User: A lysine on a strand of this target offers a binder both a charge and a backbone to pair with. The target is the Chlamydia UPF0235 protein CPn_0497/CP_0257/CPj0497/CpB0517.

Target sequence: MDDSWILEVKVTPKAKENKIVGFDGQALKVRVTEPPEKGKANDAVISLLAKALSLPKRDVTLIAGETSRKKKFLLPNRVQDIIFSLHIDV

Starting antibody Fv: VH: QVQLQQWGAGLLKPSETLSLTCAVYGGSIDGYLWSWIRQPPGKGLEWIGEIYNEVIINYNPSLKSRVTMSVDTSKNQFSLKVSSVTAADTAVYFCARINVNGDEMDVWGKGTTVTVSS VL: QSVLTQPPSASGTPGQRVSISCSGSSSNIGLFSVWWYQQLPGTAPKLLIFNNNERPSGVPDRFSGSKSGTSASLAISGLRSEDEADYYCAARYNYTIPRVFGTGTKVTVL

How do they meet?

Advisor: The structures are predictions, and every verdict on binding is computed from their interfaces rather than measured. H: and L: mark the antibody's heavy and light chains, each numbered sequentially; target residues have no prefix.

That lysine, K72, forms a salt bridge with H:D103 and backbone hydrogen bonds with H:V100 and H:N101. The heavy chain also covers hydrophobic I6, I63, A64 and L74, while the light chain meets the Q26 loop and helical Q80 and F84. Each variant is compared with its parent, the best design so far.

User: What does H:Y52A/H:V100W/H:N101F/L:L31T do?

Advisor: It ranks far lower than the starting design, which remains the parent. Alanine removes the H:Y52 ring from I63, while two large aromatics replace CDR-H3 residues beside I63, A64 and K72. Crowding is plausible, but no reliable pose emerges to confirm it.

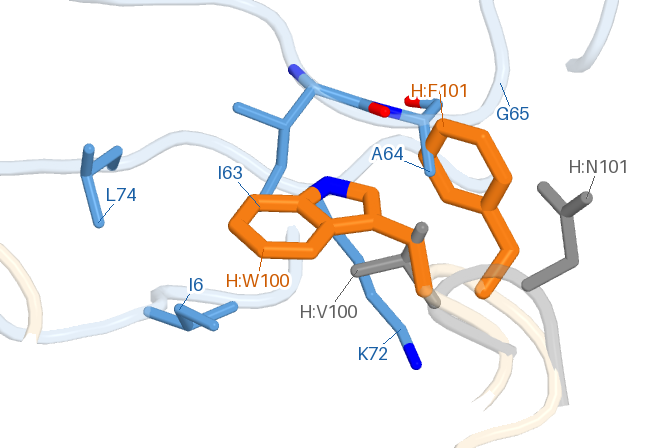
H:V100W/H:N101F overlaid on the parent's pose near I63, A64 and K72, with old side chains gray, new ones orange and target residues blue. In every panel, a dashed line is a polar contact in that particular model; the text counts only contacts that most of the models share.

User: And H:L33V/H:Y52V/H:V55W?

Advisor: This is expected to be a much weaker binder. The original residues rest against I6, I63 and L74, respectively. Shrinking two and enlarging the third may spoil the fit despite keeping it hydrophobic, though the new arrangement is uncertain.

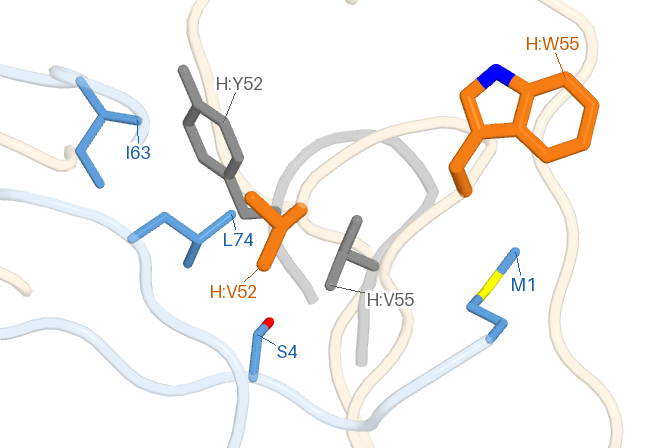
H:Y52V/H:V55W beside S4, I63 and L74.

User: What about H:V100A/L:S33G/L:R92G?

Advisor: These substitutions are predicted to destabilize the complex greatly, leaving its geometry unresolved. Alanine offers I63 and A64 less surface, and glycine removes the L:S33 hydroxyl beside its hydrogen-bond partner Q26. L:R92 only grazes W5 and I6, but glycine there could loosen CDR-L3.

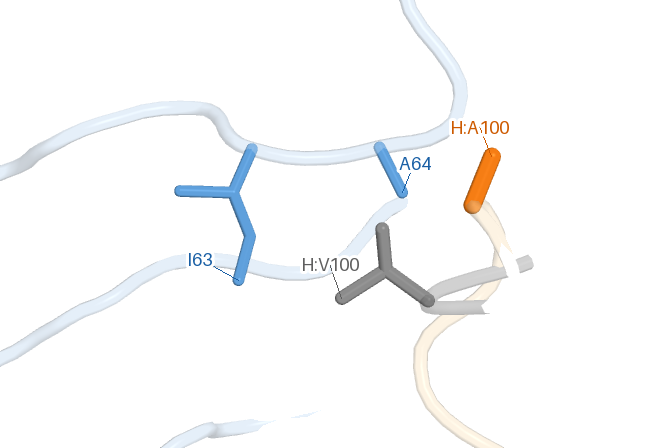
H:V100A on the parent's pose, with I63 and A64.

User: How does H:I56V/H:I57T/H:D103G/L:T96S fare?

Advisor: It ranks much lower. In the parent, the isoleucines lie along D3, S4 and I6, H:D103 pairs with K72, and L:T96 touches Q80. All four side chains shrink, and without a dependable pose none can be singled out.

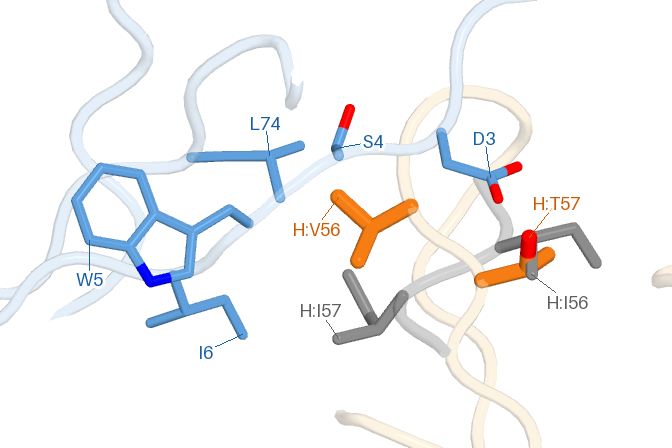
H:I56V/H:I57T on the parent's pose near D3, S4 and I6.

User: And H:V55D/H:I56T?

Advisor: A far weaker binder is expected, with no settled placement. H:V55 lies against L74, where burying a carboxylate would probably be costly. Threonine could in principle keep the H:I56 backbone bond to S4, but offers less nonpolar surface.

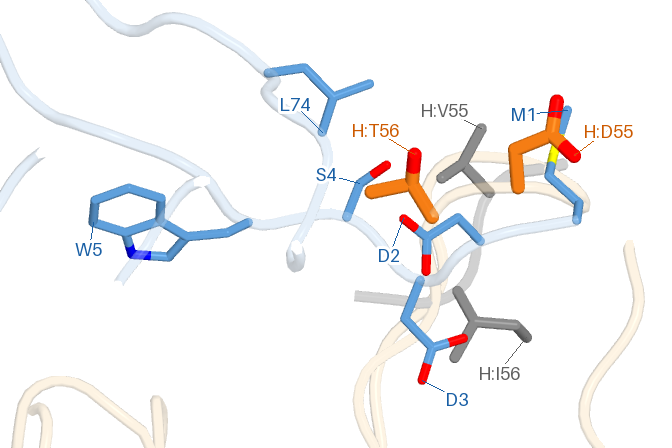
H:V55D/H:I56T on the parent's pose near D3, S4 and L74.

User: What happens with H:D103S/L:Y95F?

Advisor: The pair ranks far below the parent. Serine gives up the charge that pairs with K72. Phenylalanine keeps the ring that meets F23, Q26 and F84, but lacks the hydroxyl for bonding to the G25 backbone. Either loss could matter; the new contacts are too uncertain to tell.

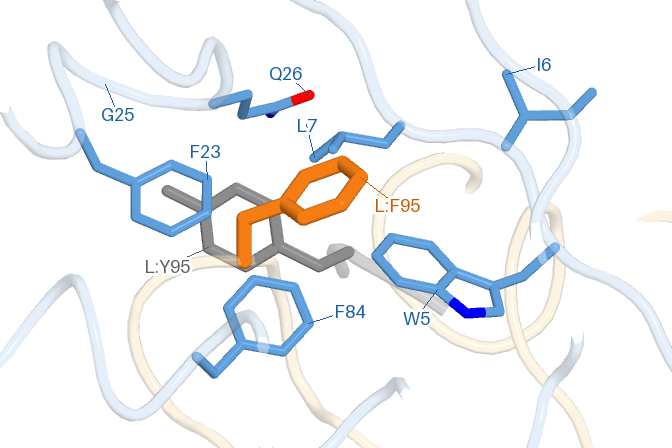
L:Y95F among F23, G25, Q26 and F84.

User: What about H:Y52F/H:V55Y/L:L31S?

Advisor: It is predicted to destabilize the complex severely. H:F52 retains a ring for I63, and L:L31 only brushes G25 and Q26 to begin with. Tyrosine may be too bulky for valine's place against L74, but no trustworthy structure supports that inference.

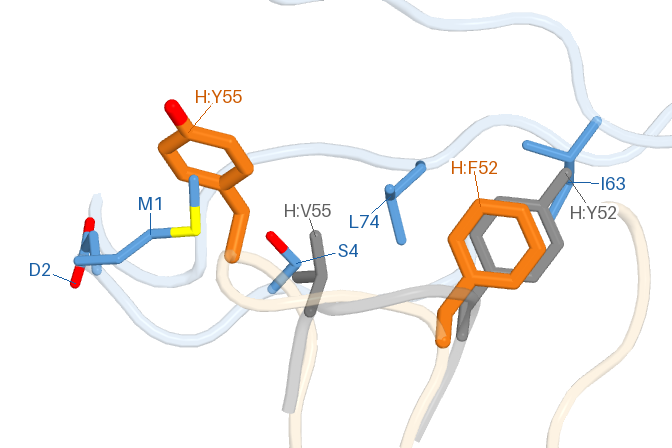
H:Y52F/H:V55Y on the parent's pose beside I63 and L74.

User: And H:D103L/L:R92M/L:Y95K?

Advisor: This ranks far lower and finds no convincing orientation. Leucine cannot form the K72 salt bridge, methionine removes a charge near W5 and I6, and lysine replaces the ring against F23 and F84. Their effects cannot be separated.

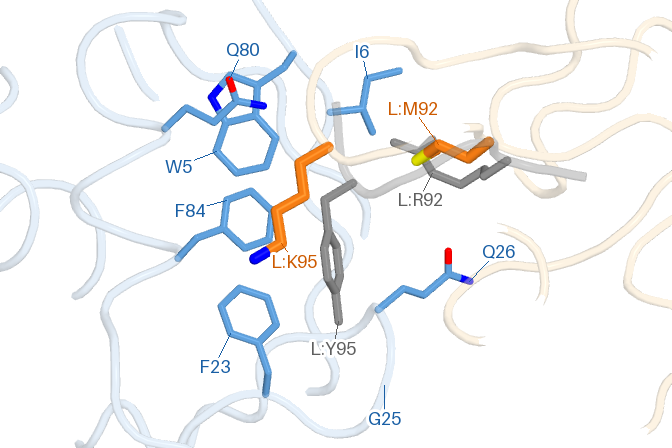
L:R92M/L:Y95K near W5, I6, F23 and F84.

User: What does H:L33I/H:I57T do?

Advisor: It is expected to bind much more weakly. Both original residues contact I6, and H:I57 also meets S4. Altered branching and added polarity might disturb that patch, although the variant cannot be placed with confidence.

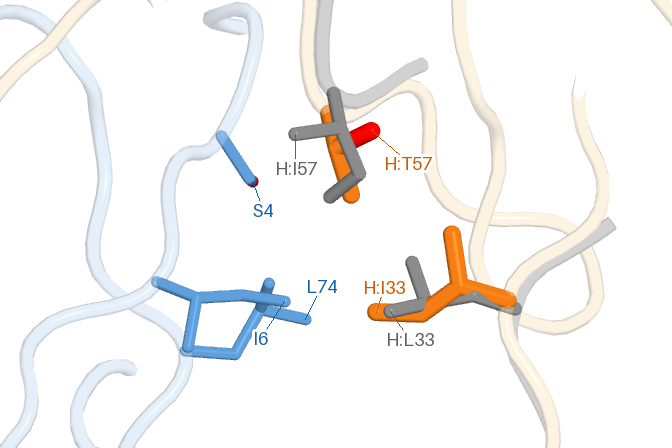
H:L33I/H:I57T beside S4 and I6.

User: How about H:L33I/H:V100Y/L:Y95D?

Advisor: Marked destabilization is predicted, with no clear binding mode. Besides reshaping the side chain at I6, this puts a large ring where valine fits against I63 and A64, and a carboxylate where tyrosine meets F23 and F84. Any of these could be unfavorable.

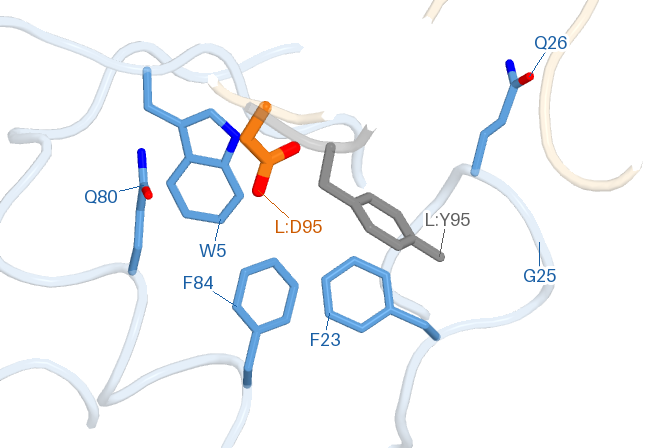
L:Y95D on the parent's pose near F23, Q26 and F84.

User: And H:I98L/H:E104D/L:F32V/L:Y93F?

Advisor: It ranks much lower, so the starting design is still the parent. Of these residues, only L:F32 consistently touches the target, at Q26. Losing that ring or shifting the loops might matter, but no firm pose is available to explain the drop.

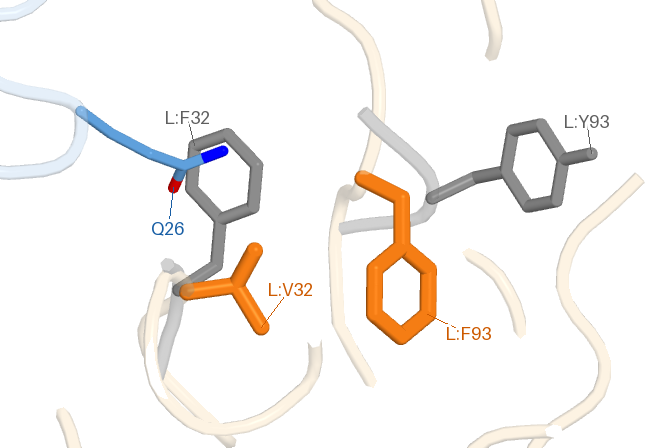
L:F32V/L:Y93F with Q26.

User: What happens with H:I98V/H:V100I/H:N101L?

Advisor: This ranks higher and becomes the parent. H:I100 keeps valine's contacts with I63 and A64 and the backbone bond to K72, and now also nestles against K72. H:L101 spreads over A64, G65 and K70, with a backbone hydrogen bond to K70. Heavy position 98 makes no consistent contact before or after.

Added nonpolar contact plausibly outweighs the loss of the H:D103 salt bridge and of H:V55's contact with L74, since even lysines offer long hydrocarbon stems. No substitution is isolated, however.

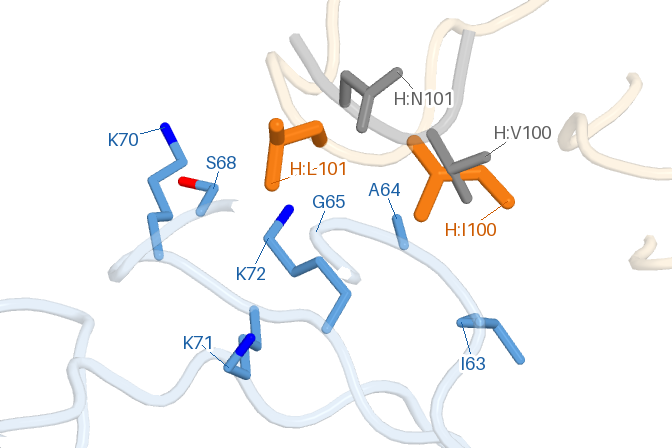
H:V100I/H:N101L beside I63, A64, G65, K70 and K72.

User: What about H:I56V/L:Y95R?

Advisor: A stronger binder is expected, and both substitutions carry forward. H:V56 lies against S4, W5 and I6, while the backbone bond to S4 passes from H:I56 to H:V55, which regains L74. L:R95 gives up tyrosine's contacts with F23, G25 and Q26, keeps F84, and forms a salt bridge with D89. Arginine's reach may suit an aromatic surface bordered by acidic residues.

Elsewhere, H:L101 gains K71, H:I57 leaves I6, and L:L31 and L:S33 lose backbone bonds to Q26.

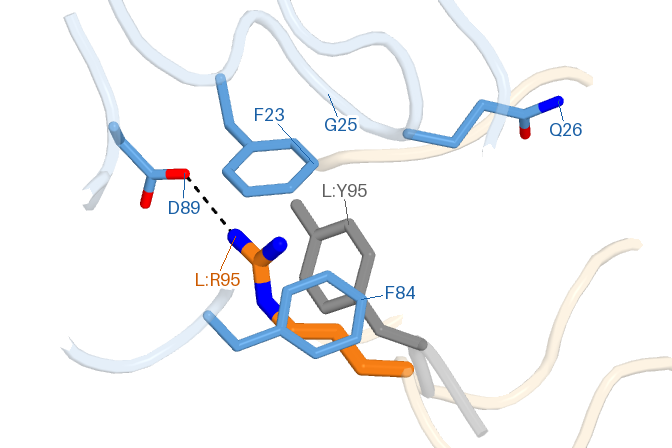
L:Y95R with F23, Q26, F84 and D89.

User: And H:Y52I/H:V55N/H:L101T/H:D103N?

Advisor: It ranks far lower, and the parent stays. There, H:Y52 covers I63 and L74, and H:L101 spans A64, G65, K70 and K71; smaller replacements probably cover less. H:D103 bonds to Q26 and again pairs with K72, though close to like-charged E8, so asparagine would remove both an attraction and a repulsion. The variant's own contacts remain unresolved.

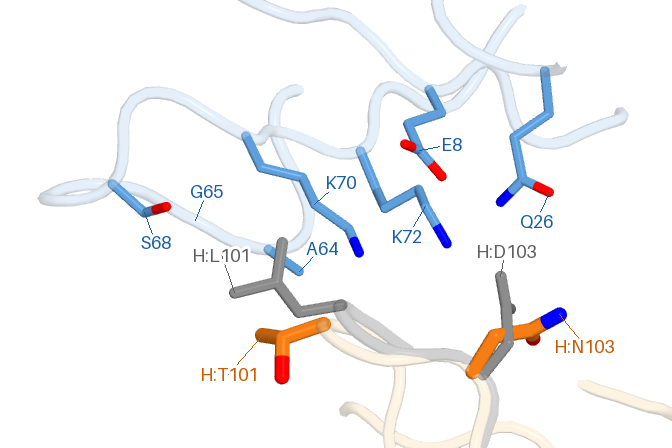
H:L101T/H:D103N on the parent's pose near E8, A64, K70 and K72.

User: How does H:G31N/H:V55Q/L:L31I/L:T96S fare?

Advisor: It is predicted to stabilize the complex and becomes the parent. L:I31 settles against G25, which leucine only skimmed. H:Q55 keeps the S4 backbone bond but loses L74, L:S96 now brushes Q26, and H:N31, like glycine, has no lasting contact.

Meanwhile L:S33 gains a hydrogen bond to Q26, L:R95 pairs with D81, and H:D103 no longer sits close to E8. These shifts may offset H:L101 losing its K71 contact and K70 backbone bond, but the credit belongs to the set.

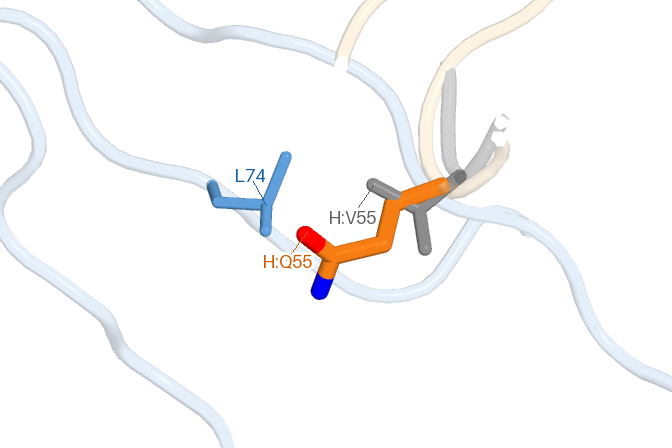
H:V55Q beside L74.

User: Which design is best overall?

Advisor: That latest parent, which ranks far above the start and has a confidently predicted interface. It carries H:G31N/H:V55Q/H:I56V/H:I98V/H:V100I/H:N101L/L:L31I/L:Y95R/L:T96S.

Final sequence: VH: QVQLQQWGAGLLKPSETLSLTCAVYGGSIDNYLWSWIRQPPGKGLEWIGEIYNEQVINYNPSLKSRVTMSVDTSKNQFSLKVSSVTAADTAVYFCARVNILGDEMDVWGKGTTVTVSS VL: QSVLTQPPSASGTPGQRVSISCSGSSSNIGIFSVWWYQQLPGTAPKLLIFNNNERPSGVPDRFSGSKSGTSASLAISGLRSEDEADYYCAARYNRSIPRVFGTGTKVTVL

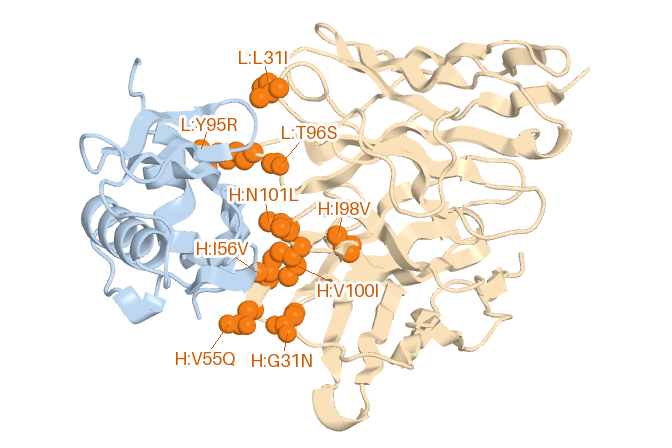
The final complex, with the target pale blue, the binder pale orange and side chains that differ from the start as orange spheres.

User: What does this target want from a binder?

Advisor: The predictions favor medium-sized aliphatic side chains along its strands: H:I100 and H:L101 over I63, A64, G65, K70 and K72, and H:L33 and H:V56 at I6. Aromatic H:Y52 covers I63 and L74, while H:Q55 holds S4 through its backbone. On the light chain, they favor hydrophobic L:I31 and L:F32 with hydrogen-bonding L:S33 at the G25–Q26 loop, and long, positive L:R95 beside F84 and D81.

They disfavor variants with aromatics at heavy positions 55 or 100, aspartate facing L74 or F84, or replacements of H:L33, H:Y52, H:I57 or H:D103. These warnings all come from combined substitutions, and context matters: H:I56V and L:T96S each appear in both lower- and higher-ranking variants.